User: The target is an NTF2 fold immunity protein domain-containing protein from Gammaproteobacteria: MKRLIPFVLGLFSLSQNASGMDTPESLVKSFQADYLSWNNHALKVDSAHASIKAMELAEESYKKLLSKYTLPGFKGEPIAYGSEPAHDPQKENIISSAINGDNAIVRTEFPKPYYSPIYEYHLVKAQGRWYLNQVYLVDDEGHYPGL

The starting design is an 80-residue minibinder: MSESKMEEILKKAGGYSEFQRRLALRQILRRLLTAVKKGKSSFDDLVEIVEDVLDRNNIEYDEDLAEELVAEFQNEHRRR

Co-folded model of the target and the binder:
Amino acid sequence: MKRLIPFVLGLFSLSQNASGMDTPESLVKSFQADYLSWNNHALKVDSAHASIKAMELAEESYKKLLSKYTLPGFKGEPIAYGSEPAHDPQKENIISSAINGDNAIVRTEFPKPYYSPIYEYHLVKAQGRWYLNQVYLVDDEGHYPGL
Amino acid sequence: MSESKMEEILKKAGGYSEFQRRLALRQILRRLLTAVKKGKSSFDDLVEIVEDVLDRNNIEYDEDLAEELVAEFQNEHRRR
């Protein structure tokens, strides 16, 4: 006598989160990496031909960078790129992170000779995803938006 | 020291965020102060420092901007 009871097991695989942008801290690190790549590419284009065209190309690619990390309609600050990038995932250290509901603040320090800036990344959660709302340079005189 | 006067001068470069302008200003001030403490206080030495910071940050400037920043820095250090 064969006793076979077919069980249909609905296995819903639990999707493991990619370690890219699930948390405020991981989003900040992802942004720092993409910003560094953007800066270095813009600098390379500019050093090949220092022109208004190089600036326009850098502005266009920065808008694409922002569109990955910000809500629709976000308008960025004027760009700047150079041999000393403002953000770098290997050199810019997270010193604190706090979540309050759908808002988060990640603070970083960028150790440099002469002056080590402190940055504040302000994030908002929308539709289950974190977005950058702004990045500030913070000092004893204020908060200076740079995104 | 009068960071606001130097920041107003740096605004003449134009086209940069408050973040970037403030970052460059702080780098300039710290490097100039360090150079003076080490005994490098000639006008030309200080101008080279300012130009290096501006160049590393890809900030366009005319020949007078760096000199104006150094002149204001030196003016502040003479008011003691």

Where does it sit on the target?

Reply: Mostly it lays its second helix across the target's strands and loops. Binder Phe19 sits among target Tyr119, Tyr136, Leu137, Tyr144, Pro145 and Gly146. Binder Arg22 and Arg26 face an acidic stretch, target Asp139 to Glu141, and the helix continues past target Tyr115 and Tyr114. From the third helix, binder Arg56 meets target Ser83 and Glu84. All structures here are predictions, and every binding outcome is computed from them rather than measured.

User: Each round mutates the best design so far, the parent. Does Phe19Tyr+Arg26Trp make it bind better?

Reply: No, predicted binding is far worse, and the starting design remains the parent. Tyrosine adds a hydroxyl to a closely surrounded ring, while tryptophan cannot form the salt bridges from position 26 to target Asp139 and Asp140. Either could be responsible, but the variant has no reliable placement from which to read contacts.

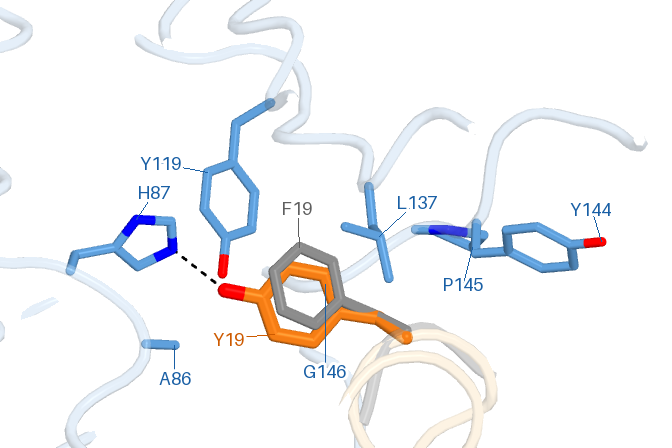
Phe19Tyr is shown with the old side chain gray, the new one orange, and target residues including His87, Tyr119 and Leu137 blue. Dashes in these pictures mark polar contacts in a single prediction; the text counts only contacts that most of the models share.

User: Would Gln27Tyr+Arg30Met hurt the binder's grip?

Reply: No, binding is predicted to hold steady, and the parent stays. Binder Gln27 only grazes the target, whereas tyrosine lies against target Lys112 and Tyr115 and hydrogen-bonds to the lysine. Methionine at 30 covers target Tyr114 and Tyr115 as arginine does. The added contacts bring no evident benefit.

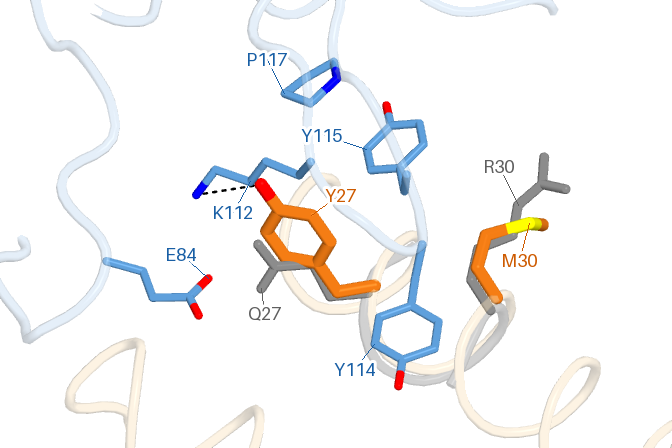
Gln27Tyr+Arg30Met is shown near target Lys112, Tyr114 and Tyr115.

User: Glu3Pro+Arg22Gly+Arg30Gly would impair recognition of the target. True?

Reply: True, predicted recognition is severely impaired, with no dependable binding position, so the set is dropped. The glycines remove the side chains that pair with target Asp139 and rest on target Tyr114 and Tyr115. Glycine and proline also tend to destabilize helices, which may outweigh removing binder Glu3's charge from beside target Glu141.

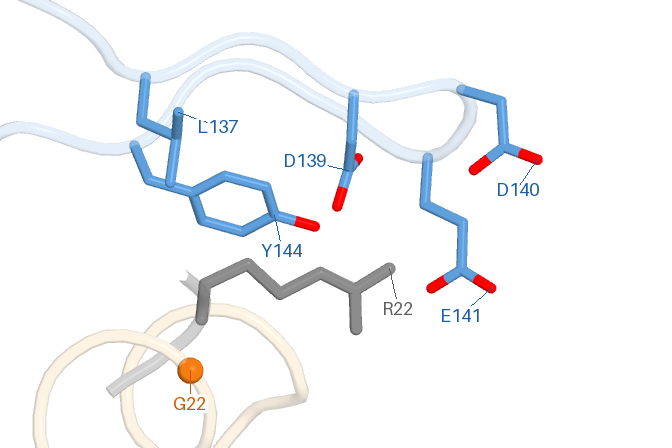
Arg22Gly is shown near target Leu137, Asp139, Glu141 and Tyr144.

User: Does Phe19Trp+Arg22His+Arg26Lys improve complementarity at the interface?

Reply: No, modelled binding worsens greatly, and the parent stands. Tryptophan leaves target Tyr119, Tyr136 and Leu137 for Glu77, Ala80 and Ala86, suggesting it is too large for phenylalanine's pocket. Histidine makes a hydrogen bond to target Asp139 in place of a salt bridge, while lysine keeps both bridges from position 26. That points toward the first two mutations without separating them.

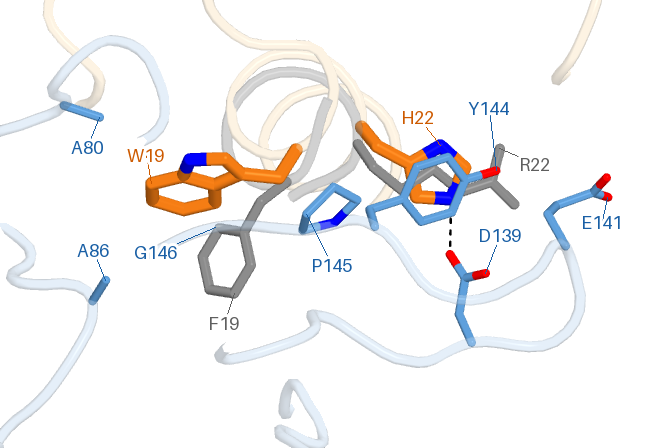
Phe19Trp+Arg22His is shown with target Ala80, Ala86, Asp139 and Tyr144.

User: Quick question: does Phe19Arg+Arg26Val+Arg30Val give better binding?

Reply: No, it is predicted to bind far worse and is discarded. No trustworthy complex emerges. Plausible costs are a charge in the largely hydrophobic pocket at 19, lost salt bridges at 26, and two valines, whose branching suits a helix poorly.

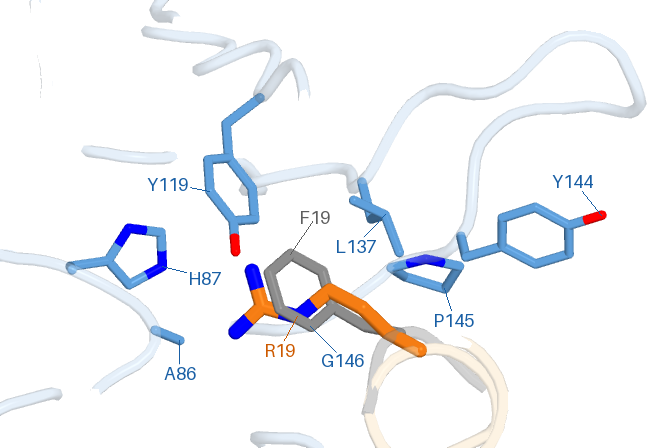
Phe19Arg is shown among target Tyr119, Leu137, Tyr144 and Pro145.

User: Would Met1Ser weaken the binder's hold?

Reply: No, it is predicted to improve it, and Met1Ser enters the parent. Neither residue at the binder's N-terminus makes lasting contact with the target, so the contacts do not explain the gain.

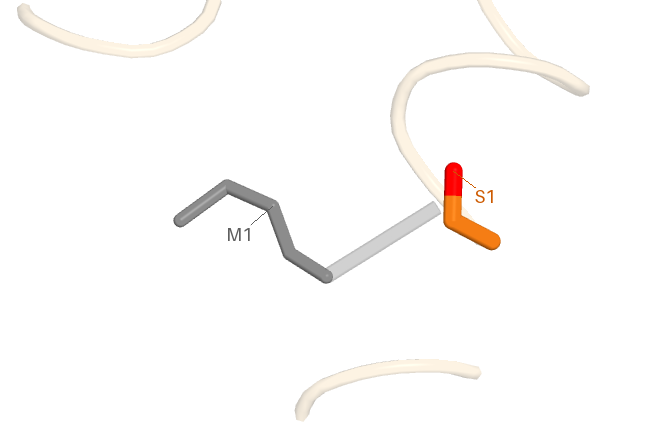
Met1Ser is shown with the old binder laid onto the new pose and no target residue near enough to draw.

User: Leu23Phe would impair recognition. True?

Reply: True, computed recognition suffers, so leucine stays. From the middle of the second helix, it rests on target Tyr115 and Pro117. Phenylalanine keeps both and also reaches target Lys112 and Leu137. Touching more residues does not help here, perhaps because a rigid ring fits the space awkwardly.

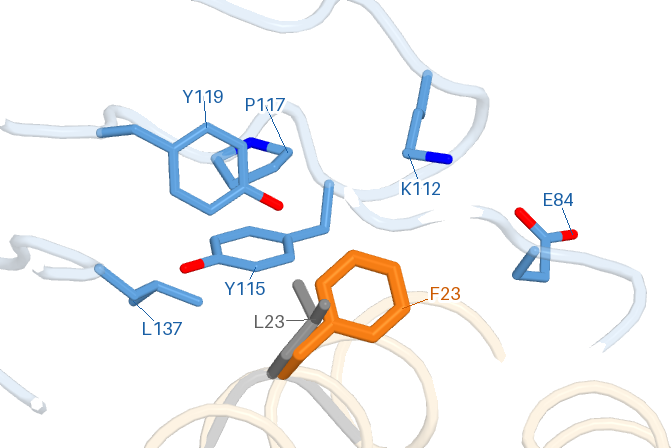
Leu23Phe is shown beside target Lys112, Tyr115, Pro117 and Leu137.

User: Does Glu18Ala+Gln27Glu+Arg56Glu make the surfaces more complementary?

Reply: Yes, predicted binding improves, and all three mutations carry forward. Position 27 trades contact with target Tyr115 for a salt bridge to target Lys112. Alanine at 18 still touches target Tyr144, and binder Phe19 gains a backbone hydrogen bond to target Pro145. Position 56 keeps its backbone-to-backbone bond with target Ser83, but its salt bridge to target Glu84 becomes a pairing of like charges. The new bridge is an appealing explanation, though this round cannot assign credit.

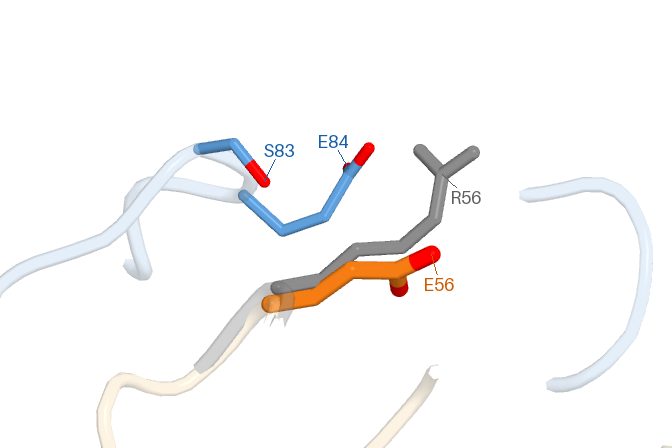
Arg56Glu is shown next to target Ser83 and Glu84.

User: Does Arg22Gln make the binder bind better?

Reply: No, predicted binding falls, and arginine is kept. In the parent it bridges to target Asp139 and Glu141, lies on Leu137 and hydrogen-bonds to Tyr144. The shorter, neutral glutamine retains only packing with that tyrosine, and binder Phe19 loses its backbone bond. Both charge and reach probably matter.

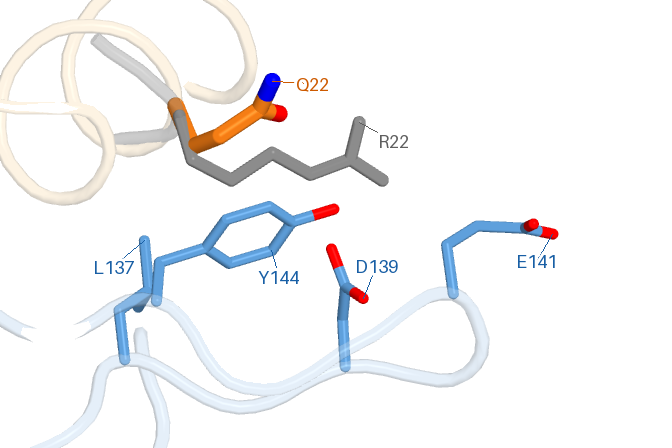
Arg22Gln is shown with target Leu137, Asp139, Glu141 and Tyr144.

User: Would Arg30Ala+Asn57Gln hurt the grip?

Reply: No, the modelled grip improves, and both join the parent. Alanine at 30 keeps target Tyr114 but gives up Tyr115, while position 57, in the third helix, only brushes the target before and after. Binder Asn58 gains a hydrogen bond to the backbone of target Tyr81, and binder Glu3 is no longer close to target Glu141. These indirect changes may help, but neither mutation is tested alone.

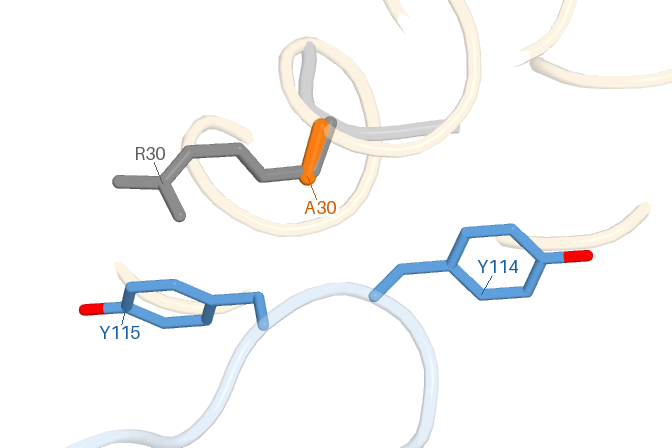
Arg30Ala is shown against target Tyr114 and Tyr115.

User: Glu27Leu would impair recognition of the target. True?

Reply: True, recognition is predicted to decline, so glutamate remains. Leucine lies against target Lys112 and Tyr115 but forfeits the salt bridge to the lysine. This single mutation suggests that charge pairing is worth more here than hydrophobic contact.

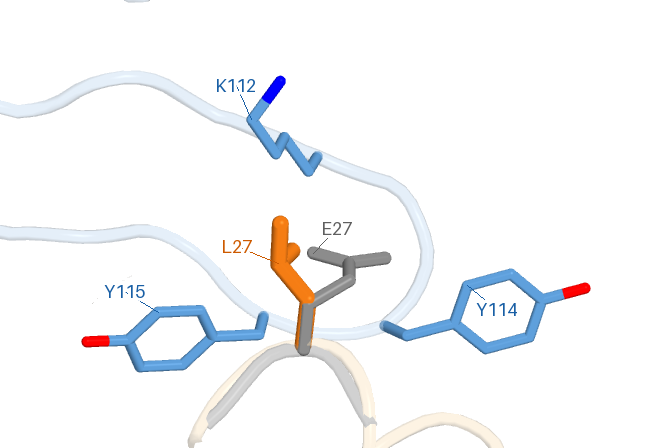
Glu27Leu is shown near target Lys112, Tyr114 and Tyr115.

User: Does Arg22Trp+Glu27Ala improve the fit at the interface?

Reply: No, computed binding drops sharply, and the parent is unchanged. The variant cannot be placed with confidence. It lacks the charges that pair with target Asp139 and Lys112, and tryptophan's bulk may add to that cost.

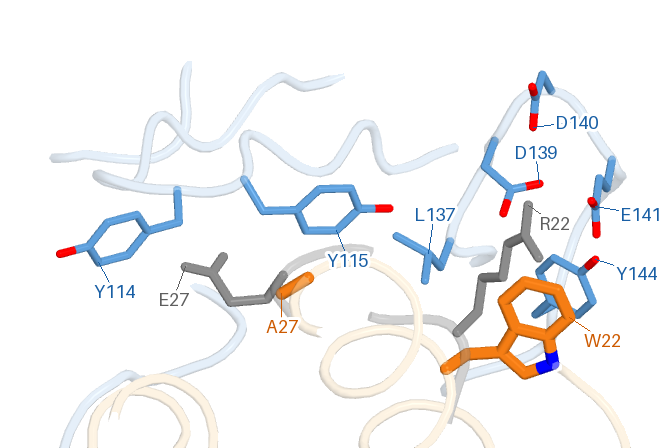
Arg22Trp+Glu27Ala is shown with target Tyr115, Leu137, Asp139 and Tyr144.

User: Does Glu27Arg strengthen binding?

Reply: No, binding is expected to weaken, and glutamate again stays. The bridge to target Lys112 disappears, and arginine merely skims target Glu84 and Tyr115. A long, charged side chain apparently needs the opposite sign to the lysine to be useful here.

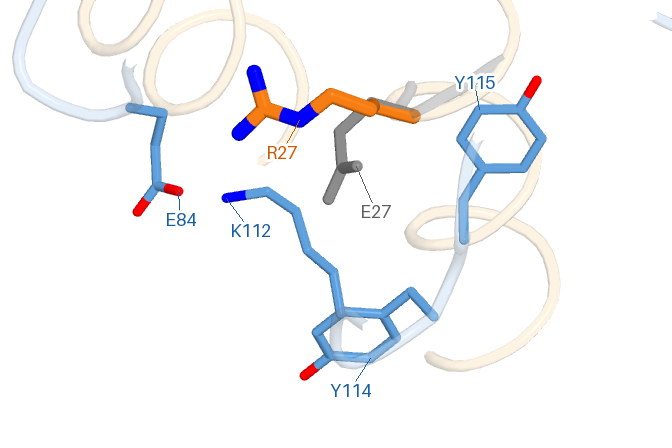
Glu27Arg is shown near target Glu84, Lys112 and Tyr115.

User: Would Leu32Gly loosen the binder's hold?

Reply: No, predicted binding stays about the same, and the parent keeps leucine. Position 32 is on the second helix but has no sustained target contact with either residue, which probably explains the tolerance. Whether the fold would be equally stable with glycine is a separate question.

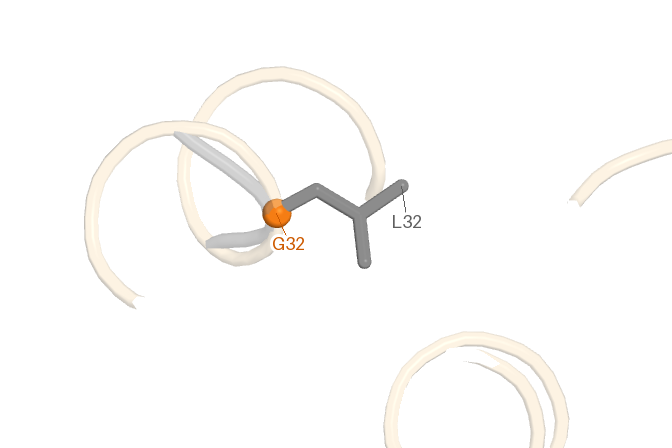
Leu32Gly is shown with no target residue close enough to draw.

User: Phe19Trp+Glu27Lys+Glu56Phe would impair recognition. True?

Reply: True, modelled recognition is far poorer, and none is kept. Tryptophan again loses target Tyr119, Tyr136 and Leu137. Position 27 pairs with target Glu84 instead of Lys112, and phenylalanine at 56 rests on that glutamate without the charge conflict. The binder also shifts, losing contacts with target Glu77 and Tyr81, so any local gains seem to come at the expense of the overall fit.

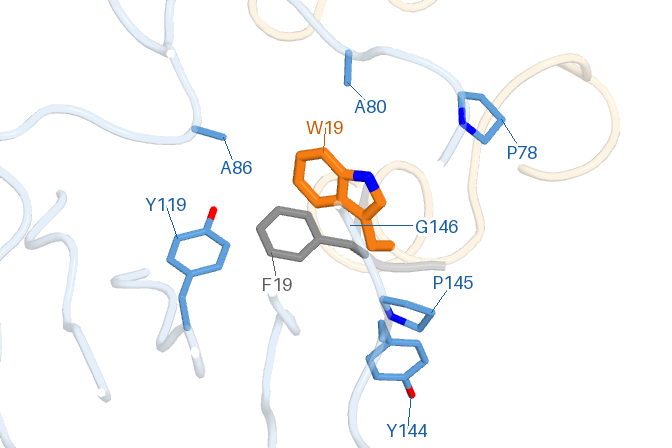
Phe19Trp is shown among target Ala80, Ala86, Tyr119 and Tyr144.

User: Does Glu7Val+Phe19Tyr+Thr34Arg improve complementarity?

Reply: No, predicted binding is much worse, so the parent holds. Tyrosine hydrogen-bonds to target His87 but loses target Tyr136 and the backbone bond to Pro145. Valine, in the first helix, gives up a faint contact with target Tyr144, and position 34 stays on target Tyr114. The hydroxyl may pull the ring out of place, though the other mutations could contribute.

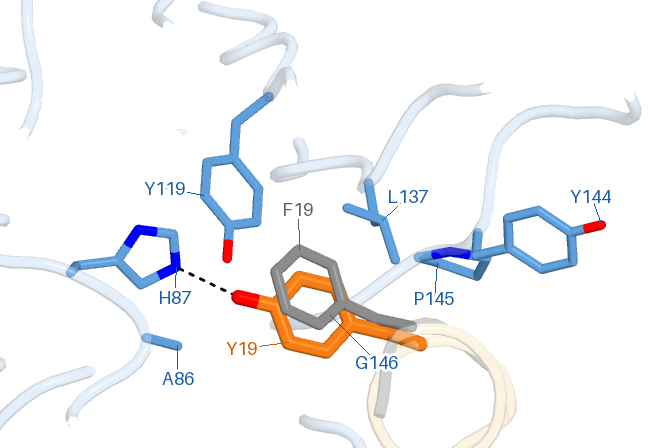
Phe19Tyr is shown with target His87, Tyr119, Leu137 and Pro145.

User: Does Tyr16Phe+Phe19Met+Glu27Arg bind the target better?

Reply: No, it is computed to bind far worse and is set aside. Loop position 16 hardly reaches target Pro78 either way. Methionine keeps much of the pocket but misses target Tyr136, and arginine puts a positive charge beside target Lys112. Glu27Arg alone costs less, so the other mutations probably add to the loss.

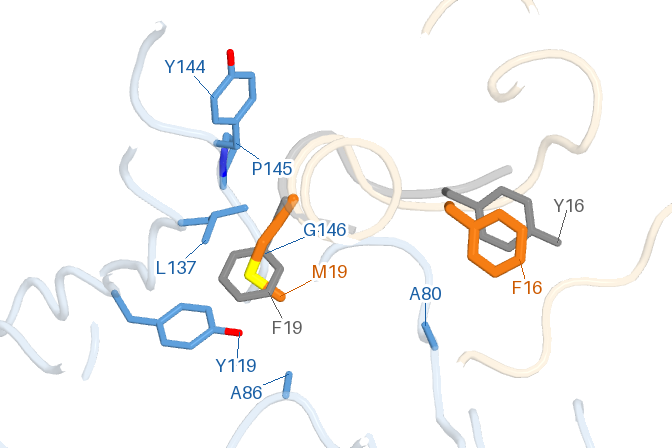
Tyr16Phe+Phe19Met is shown near target Ala80, Tyr119, Leu137 and Tyr144.

User: Would Leu23Arg+Arg26Lys hurt the grip?

Reply: No, the predicted grip holds steady, though the pair is not adopted. Arginine at 23 leaves target Tyr115 and Pro117 and hydrogen-bonds to the backbone of target Glu84 and Pro85, near the like charge of Lys112. Lysine at 26 keeps target Tyr115 and the bridge to Asp140 but loses Asp139. Gains and losses may roughly cancel.

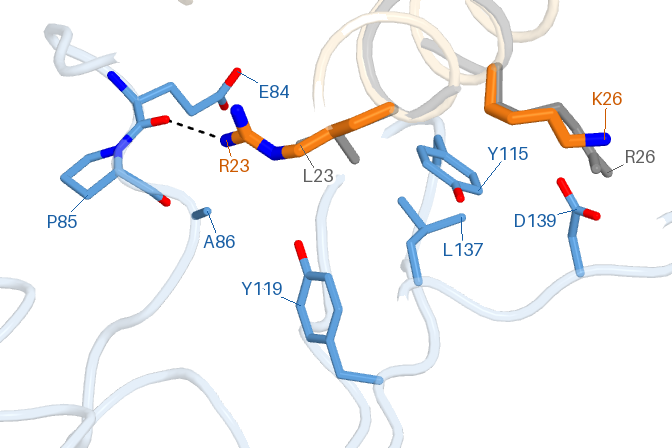
Leu23Arg+Arg26Lys is shown with target Glu84, Pro85, Tyr115 and Asp139.

User: Does Phe19Trp+Ala30Ile give a more complementary interface?

Reply: No, modelled binding worsens, and the parent is retained. Isoleucine adds target Tyr115 to the existing Tyr114 contact, but tryptophan once more moves off target Tyr119, Tyr136 and Leu137 toward Ala80 and Ala86. That recurring displacement makes it the likelier cause.

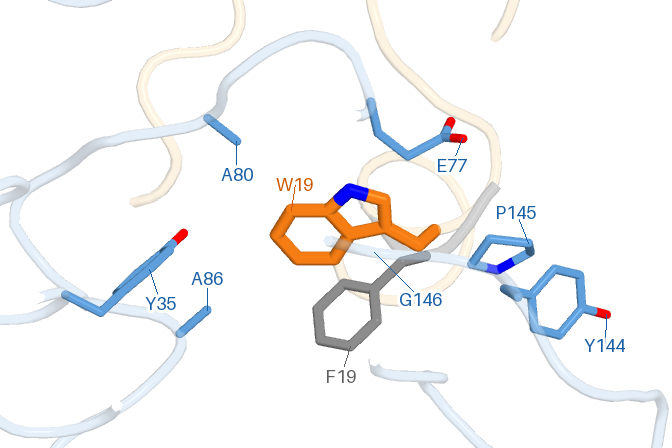
Phe19Trp is shown beside target Glu77, Ala80, Ala86 and Tyr144.

User: Which design is best overall?

Reply: The one carrying Met1Ser+Glu18Ala+Gln27Glu+Arg30Ala+Arg56Glu+Asn57Gln, which has a confidently modelled interface and is predicted to bind far better than the start.

Its sequence is: SSESKMEEILKKAGGYSAFQRRLALREILARLLTAVKKGKSSFDDLVEIVEDVLDEQNIEYDEDLAEELVAEFQNEHRRR

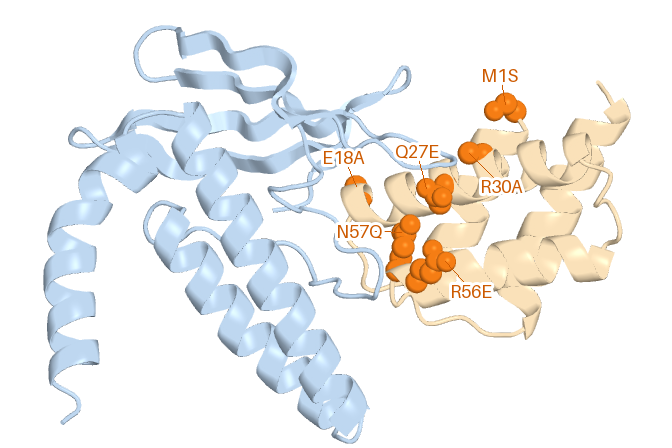
The final complex is shown with the target pale blue, the binder pale orange and the side chains that differ from the start as orange spheres.

User: What does this target want from a binder?

Reply: The predictions favor a helix with a hydrophobic anchor and well-placed charges. Binder Phe19 fills the pocket lined by target Tyr119, Tyr136 and Leu137. Every variant with tyrosine, tryptophan, methionine or arginine there fares worse, although always alongside other mutations. Single mutations give firmer support to arginine at 22, facing target Asp139, and glutamate at 27, facing target Lys112.

They also favor a positive residue at 26 near target Asp139 and Asp140, with lysine tolerated in one pairing, and leucine over phenylalanine at 23. Alanine appears sufficient at 30 against target Tyr114, while binder positions 56 and 58 hydrogen-bond to the target backbone at Ser83 and Tyr81. They argue against replacing the anchor ring, removing the charge at 22, neutralizing or reversing it at 27, and adding bulk simply to touch more of the target.